Designing a minibinder against an Acidimicrobiales oxidase-domain protein

A methionine projects from a loop of the target, where two helices of the starting binder gather around it. The target is a pyridoxamine 5'-phosphate oxidase N-terminal domain-containing protein from Acidimicrobiales, and the binder is a 65-residue minibinder. All structures and outcomes here are computed predictions, with no measured affinities behind them.

Target sequence: MFVIPIPESHVALVSKPHGCIISTTTPSGLIQSTAMWFLYDDGKIKFSLIGHRKKFRNLEANPACTFFLMNPTNMSNVIEVRGTASIEPDADRAFVTKVRAQYGADGPPSDGPDDHRYIVTIDPARINTIPR

Starting binder sequence: SESFELALGVTVEAYEEDGVPKLTFSRGKRRLTIEFEFKKDMKKFIEMLKAQPEAAAEWFIRLTS

Folding the sequences together gives this model.
Amino acid sequence: MFVIPIPESHVALVSKPHGCIISTTTPSGLIQSTAMWFLYDDGKIKFSLIGHRKKFRNLEANPACTFFLMNPTNMSNVIEVRGTASIEPDADRAFVTKVRAQYGADGPPSDGPDDHRYIVTIDPARINTIPR
Amino acid sequence: SESFELALGVTVEAYEEDGVPKLTFSRGKRRLTIEFEFKKDMKKFIEMLKAQPEAAAEWFIRLTS
Repeated sequence: MFVIPIPESHVALVSKPHGCIISTTTPSGLIQSTAMWFLYDDGKIKFSLIGHRKKFRNLEANPACTFFLMNPTNMSNVIEVRGTASIEPDADRAFVTKVRAQYGADGPPSDGPDDHRYIVTIDPARINTIPR
Repeated sequence: SESFELALGVTVEAYEEDGVPKLTFSRGKRRLTIEFEFKKDMKKFIEMLKAQPEAAAEWFIRLTS
């Protein structure tokens, strides 16, 4: 599958440590939206989830997801990435530590021993931008 | 809970449900609920909305169109 790249007009926006909104579909068909940290890494939107969380279970059942990001100082400057999630383990927590560092949080998360971290990458199907 | 108006008839309610900080945007019958891990992150998001109330309202309207 060919990955649709982030448009050049919005690369700067996704490269900054701004919180995003990730939307997933629950088993009942309702949308669950969560404010989250993310990383623009290797040209892709990625985020960290713990495997027993509702949002992770939603993605296991239905990989369709949407990423929204707005510029916090210009909320008419927005990118939306609609696509499907691909999930791989973050067994040594290197990815979540990298996300945390981007947002100024040092060291690994304070996860419990049964908290398993995963790297979620969005494979874009459609990207919408609002210029500003 | 706290409730405030942005612009264009968009209202926002900040509350906690089952220990989860939440913001619900409303305009007419359109609603969007955003969940937060920490209340401090929700408060920072609210400050951003209040600093740009017309843009925040337009953002919600576009997002729920």

That methionine is the target's Met75, and its Ile21, Phe68 and Met70 offer further nonpolar surface. The binder's fourth strand pairs with the backbone of target Ser33 and Ala35. Each trial makes substitutions in the baseline, the best binder so far, and they carry forward only if the variant becomes the new baseline.

Trial 1. L49W/R62H changes Leu49 in the binder's first helix, which touches target Met75, and Arg62 in its second helix, which rests on target Ile130. The modelled interface deteriorates, and the starting design remains the baseline. The variant has no reliable placement on the target, so contacts cannot show which substitution is responsible.

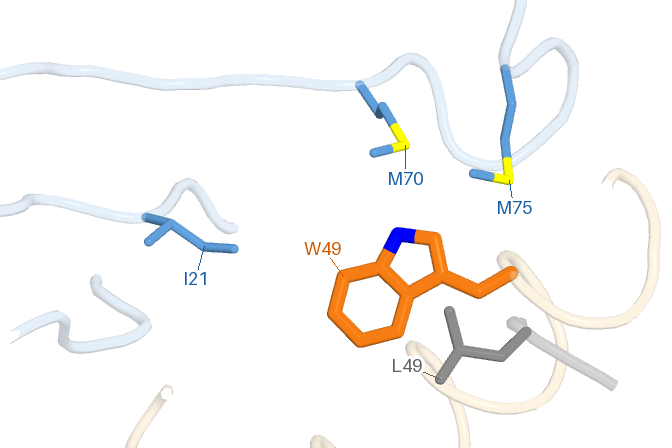
L49W is shown near target Ile21, Met70 and Met75, with the old side chain gray, the new one orange and target residues blue. Throughout, dashed lines are the polar contacts of just the one model drawn; the text follows the consensus of the predictions, so the two can differ.

Trial 2. I34A/L49M/Q52L/A55L alters binder Ile34, which lies on target Ile21 and Ala35, and binder Leu49, Gln52 and Ala55, which surround target Met75. Gln52 also hydrogen-bonds to the backbone of that target loop. The combination is predicted to destabilize the complex greatly and is discarded. No dependable binding geometry emerges. Plausibly, alanine leaves a gap at position 34 and leucine cannot replace the glutamine's hydrogen bonds.

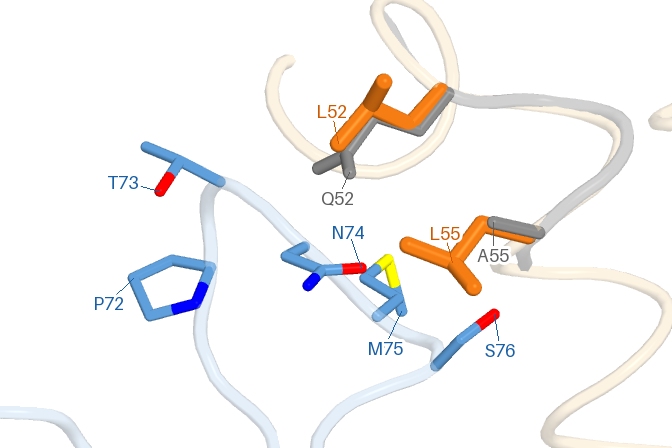
Q52L and A55L are overlaid on the baseline pose beside the target loop from Pro72 to Ser76.

Trial 3. F45M/R62Y replaces binder Phe45, on target Met70, and binder Arg62, on target Ile130. The pair is predicted to stabilize the complex and enters the baseline. Met45 only grazes target Ile21 and Met70, whereas Tyr62 lies against target Glu80 and hydrogen-bonds to it. A hydroxyl that reaches this carboxylate is a reasonable explanation, although neither substitution is tested alone.

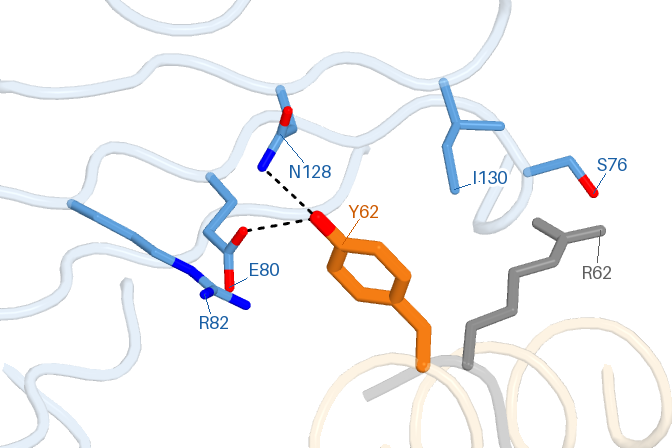
R62Y is shown with target Glu80, Arg82, Asn128 and Ile130.

Trial 4. W59I exchanges a tryptophan in the binder's second helix that now contacts target Phe68 and Met70. The modelled interface improves, and Ile59 is carried forward. Isoleucine keeps those partners and also reaches target Met75 and Val78. In this background, the smaller side chain may settle more easily into the nonpolar patch.

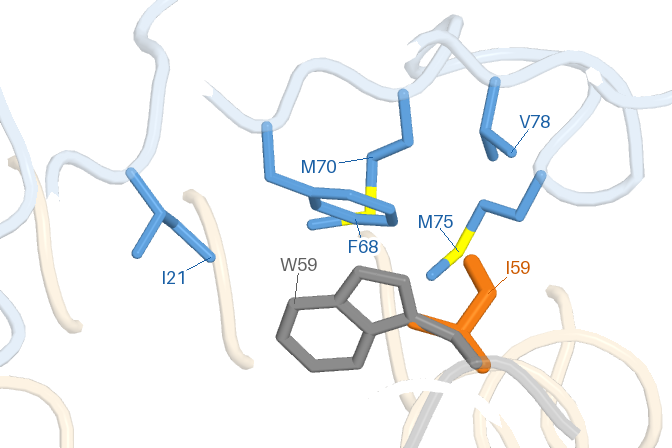
W59I appears among target Ile21, Phe68, Met70, Met75 and Val78.

Trial 5. M42H/I59W changes binder Met42, which has no lasting target contact, and restores tryptophan where Ile59 meets target Phe68, Met70, Met75 and Val78. Together they are predicted to stabilize the complex, and both are kept. Trp59 retains this packing and adds a hydrogen bond to the Met75 backbone. Binder Glu37 now pairs with the backbone of target Ala35 and touches target Met36, while binder Phe38 meets target Trp37. Since the opposite exchange at position 59 helps in trial 4, His42 may be indirectly changing how the binder sits.

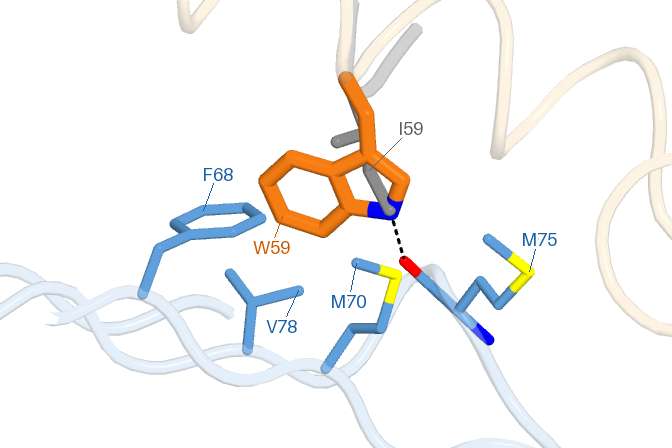
I59W is shown against target Phe68, Met70, Met75 and Val78.

Trial 6. I34D/E37G/A56M/L63T changes binder Ile34 and Glu37, both in contact with target Ala35, along with binder Ala56, which brushes target Met75, and binder Leu63, on target Phe68. The modelled interface deteriorates sharply, so the baseline stands. The binder finds no convincing position. Likely costs include a charge placed on nonpolar surface and a flexible glycine at the end of the paired strand.

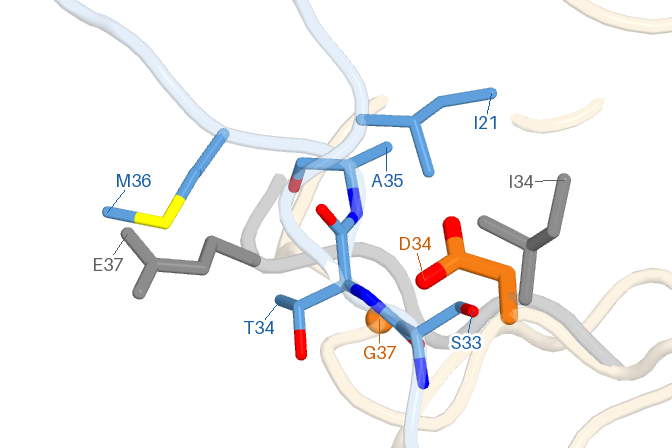
I34D and E37G are superimposed on the baseline pose near target Ile21, Ala35 and Met36.

Trial 7. A56P replaces an alanine in the binder's second helix that lightly touches target Met75. It is predicted to destabilize the complex and is dropped. Pro56 does pack against Met75, but binder Tyr62 loses its packing on target Glu80. Proline restricts the backbone and lacks an amide hydrogen, so it may shift the helix.

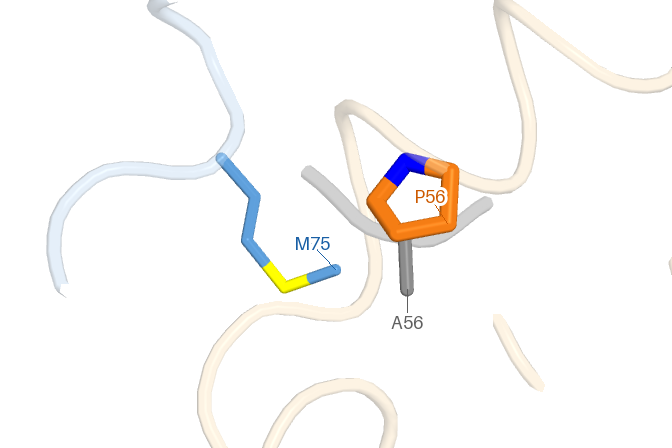
A56P is shown beside target Met75.

Trial 8. Q52N/L63A shortens binder Gln52, which hydrogen-bonds to the backbone of target Pro72 and Met75, and binder Leu63, which covers target Phe68. A large deterioration of the modelled interface follows, and neither is kept. No bound arrangement is predicted with confidence. Asparagine may hold its amide too far from the loop, and alanine may leave the aromatic ring uncovered.

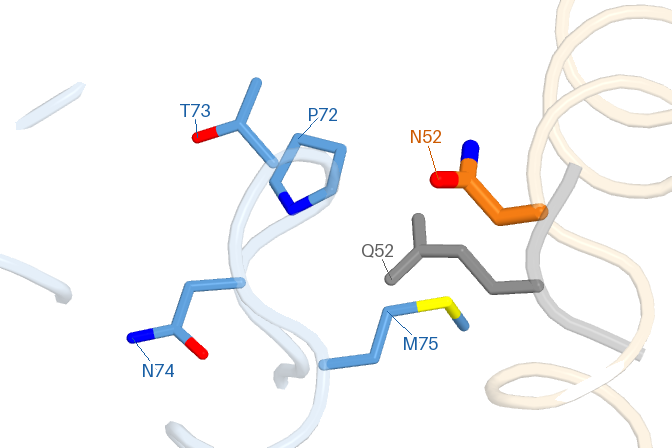
Q52N faces target Pro72, Thr73, Asn74 and Met75.

Trial 9. I34F enlarges the binder strand residue that sits on target Ile21 and Ala35. The modelled interface deteriorates, and isoleucine stays. Phe34 touches target Ile21 and Ser33, while binder Glu37 and Trp59 lose their hydrogen bonds to the target backbone. The ring probably fits poorly enough to disturb the end of the strand pairing, which suggests that hydrophobicity alone is insufficient here.

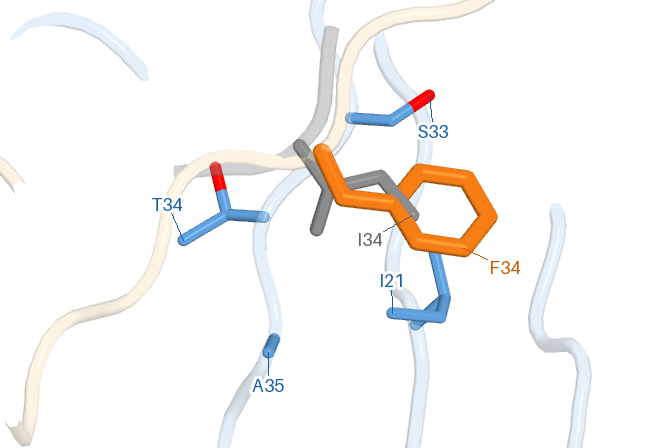
I34F is shown with target Ile21, Ser33, Thr34 and Ala35.

Trial 10. L32I/Y62H alters binder Leu32, which skims target Ser33, and binder Tyr62, which contacts target Phe68 and hydrogen-bonds to target Glu80. The variant is predicted to destabilize the complex and is set aside. Neither new residue holds a steady contact, and binder Leu63 leaves Phe68. Histidine may be too short to stand in for tyrosine, though Ile32 could contribute.

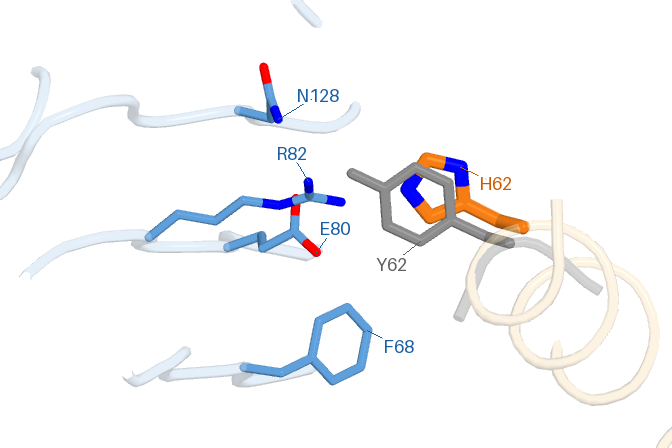
Y62H appears near target Phe68, Glu80, Arg82 and Asn128.

Trial 11. E37K/F38I changes the binder loop where Glu37 engages target Ala35 and Met36, and Phe38 leans on target Trp37. The modelled interface deteriorates, leaving the baseline as it is. Ile38 still reaches Trp37, but Lys37 touches target Thr34 instead of the glutamate's partners. The lost backbone hydrogen bond to Ala35 is a likely cost.

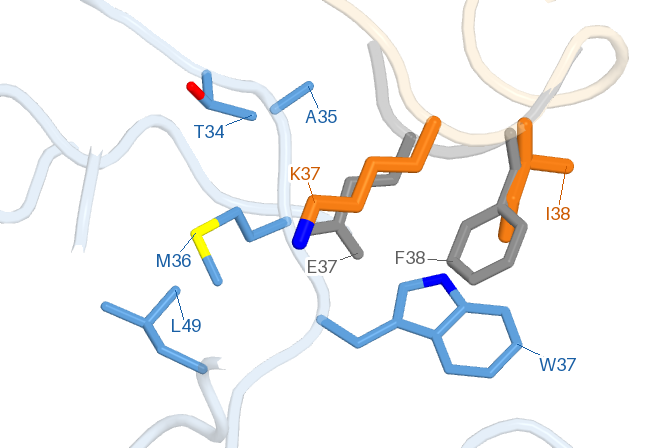
E37K and F38I are shown along target Thr34, Ala35, Met36 and Trp37.

Trial 12. I34N/Q52M/Y62S/L63M replaces binder residues that contact, respectively, the target's Ile21, Met75 loop, Glu80 and Phe68. The set is predicted to destabilize the complex severely and is rejected. Its placement is too uncertain to assign contacts. It puts a polar group on nonpolar surface and removes well-placed hydrogen-bonding groups, either of which could matter.

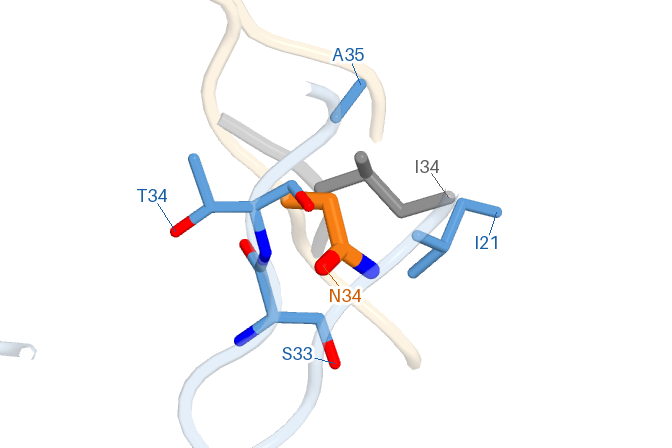
I34N is laid onto the baseline pose beside target Ile21, Ser33 and Ala35.

Trial 13. I34V/E37K trims binder Ile34, on target Ile21 and Ala35, and reverses the charge of binder Glu37, on target Ala35 and Met36. The modelled interface deteriorates greatly, and both are dropped. Val34 keeps its partners and adds target Ser33 and Thr34, but Lys37 lies near target Arg53 and Arg117. Charge repulsion is plausible, and the larger loss than in trial 11 hints that valine also costs something.

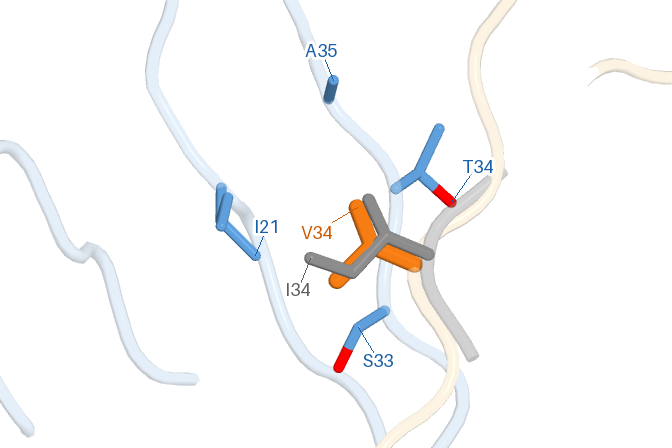
I34V is shown against target Ile21, Ser33, Thr34 and Ala35.

Trial 14. M48I/Q52I changes binder Met48, which packs against target Pro72 and Met75, and binder Gln52, which hydrogen-bonds to their backbone. The pair is predicted to destabilize the complex strongly and is not retained. No trustworthy docking results. Isoleucine has no side-chain hydrogen bond donor and less reach than methionine, so the hold on this loop probably suffers.

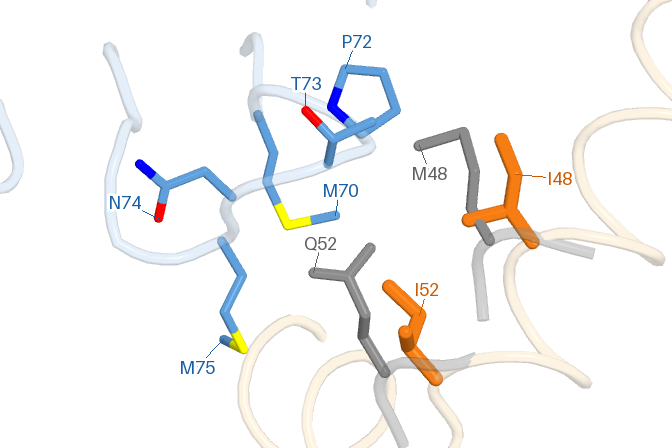
Q52I and M48I appear beside target Met70 and the loop from Pro72 to Met75.

Trial 15. E35D shortens binder Glu35, whose backbone pairs with target Ser33 and Ala35. The modelled interface is essentially unchanged, and the baseline keeps glutamate. Asp35 preserves the pairing, and binder Tyr62 gains a hydrogen bond to target Asn128. The tolerance makes sense for a main-chain interaction when the side-chain charge is conserved.

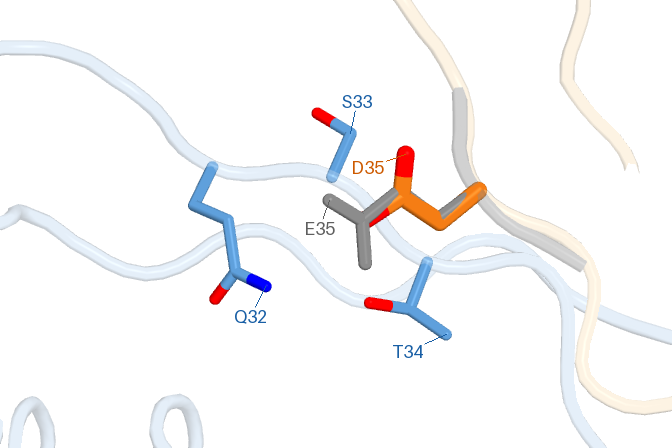
E35D is shown with target Gln32, Ser33 and Thr34.

Trial 16. L8K/K29D/I34L/Y62R changes binder loop residues Leu8 and Lys29, which lack steady target contacts, plus Ile34, on target Ile21 and Ala35, and Tyr62, on target Phe68 and Glu80. The modelled interface deteriorates markedly, and none is kept. Leu34 trades target Ala35 for Ser33, binder Glu37 loses its backbone pairing, and Arg62 rests on target Ile130. The resemblance to trial 9 suggests a shape mismatch at position 34, perhaps compounded by losing the tyrosine.

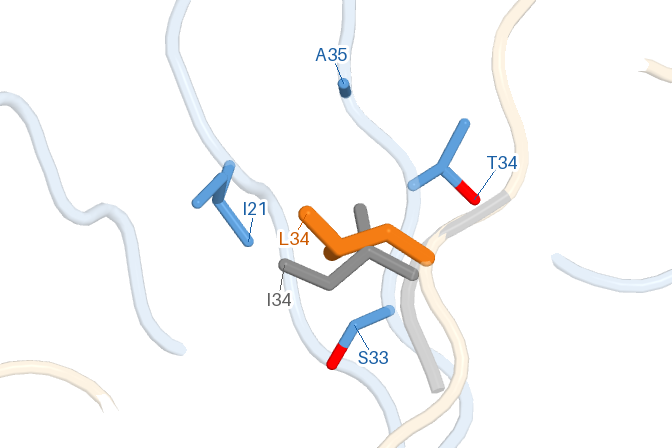
I34L appears with target Ile21, Ser33, Thr34 and Ala35.

Trial 17. T33H/M45W replaces binder Thr33, in marginal contact with target Ser33, and binder Met45, now against target Met70. These substitutions are predicted to destabilize the complex greatly, so the baseline holds. Trp45 reaches target Ile21 as well as Met70, but binder Met48 loses its packing on target Met75, and binder Trp59 its hydrogen bond there. The bulky ring may displace its neighbors.

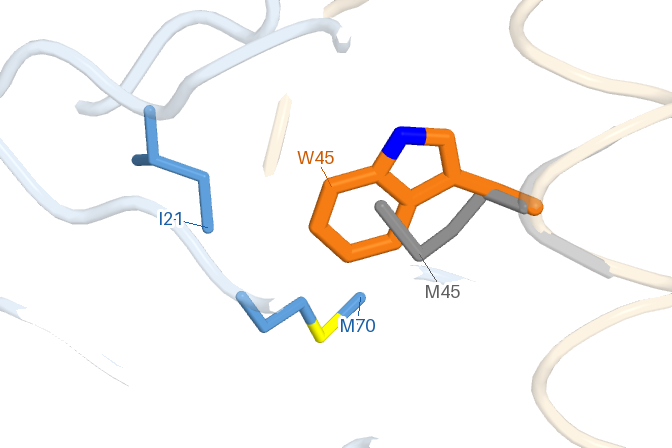
M45W is shown next to target Ile21 and Met70.

Trial 18. E37Q/F38R/D41L/W59M alters binder Glu37, on target Ala35 and Met36; binder Phe38 and Asp41, which respectively pack against and hydrogen-bond to target Trp37; and binder Trp59, on the patch around target Met70. The modelled interface improves, and the variant becomes the baseline. Gln37 keeps the backbone pairing, Leu41 covers target Met36 and Trp37, and Met59 contacts target Phe68 and Met70. Arg38 stays on target Trp37, though near the like charge of target Arg100, and binder Glu35 gains a salt bridge to target Lys54. The leucine packing and salt bridge may explain the gain, but no substitution is isolated.

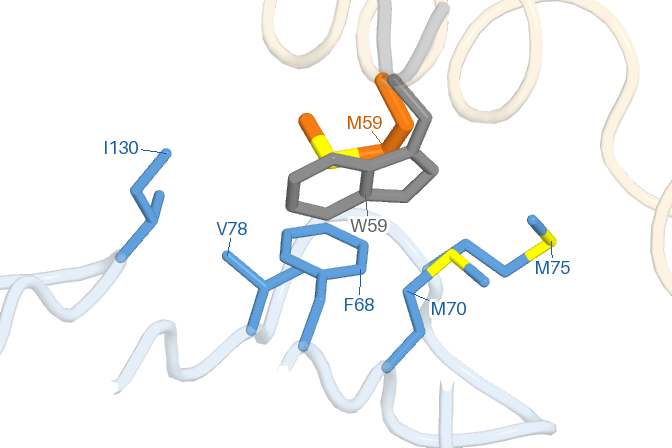
W59M is shown among target Phe68, Met70, Met75, Val78 and Ile130.

Trial 19. I34V/E35R/M59I/L63I changes binder Ile34, on target Ile21 and Ala35; binder Glu35, whose side chain bonds to target Gln32 and Lys54; and binder Met59 and Leu63, both on target Phe68. The combination is predicted to destabilize the complex severely and is discarded. Val34, Ile59 and Ile63 all retain packing, and Arg35 keeps the backbone pairing. However, the bonds to Gln32 and Lys54 vanish, and binder Tyr62 loses target Phe68 and Glu80. These losses probably outweigh any added packing.

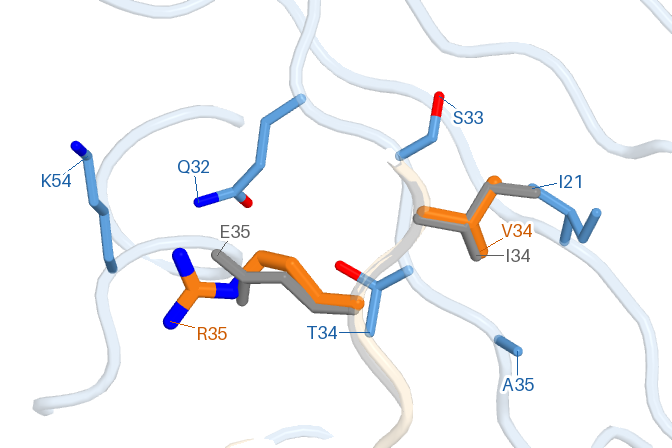
E35R and I34V appear near target Ile21, Gln32, Ala35 and Lys54.

The best design is that of trial 18, whose modelled interface is confidently placed and greatly improved over the start. Its net substitutions are E37Q/F38R/D41L/M42H/F45M/W59M/R62Y.

Final binder sequence: SESFELALGVTVEAYEEDGVPKLTFSRGKRRLTIEFQRKKLHKKMIEMLKAQPEAAAEMFIYLTS

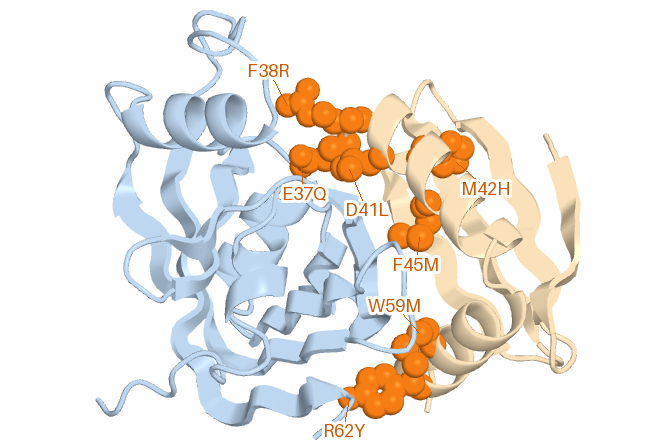
The whole final complex shows the target in pale blue and the binder in pale orange, with side chains that differ from the start as orange spheres.

The predictions favor a binder that pairs with target Ser33 and Ala35 through the backbone of its residues 35 and 37. Along this stretch they favor isoleucine at binder position 34, where every variant with a replacement fares worse, although only phenylalanine is tested alone. An acidic side chain suits position 35, near target Lys54, and glutamine or glutamate suits position 37. In the best design, binder Leu41 and Arg38 extend the interface over target Trp37.

Around target Met75, the predictions favor binder Met48 for packing, Gln52 for hydrogen bonds to the loop backbone, and alanine over proline at position 56. The target's Phe68 and Met70 suit nonpolar partners: binder Met45, Leu63 and a residue at 59 whose best size depends on its surroundings. Tyrosine at binder position 62 links that patch to target Glu80. The changes to avoid, mostly inferred from combined substitutions, are reshaping Ile34, removing Gln52 or Tyr62, placing positive charge at 35 or 37, and introducing tryptophan at 45 or 49.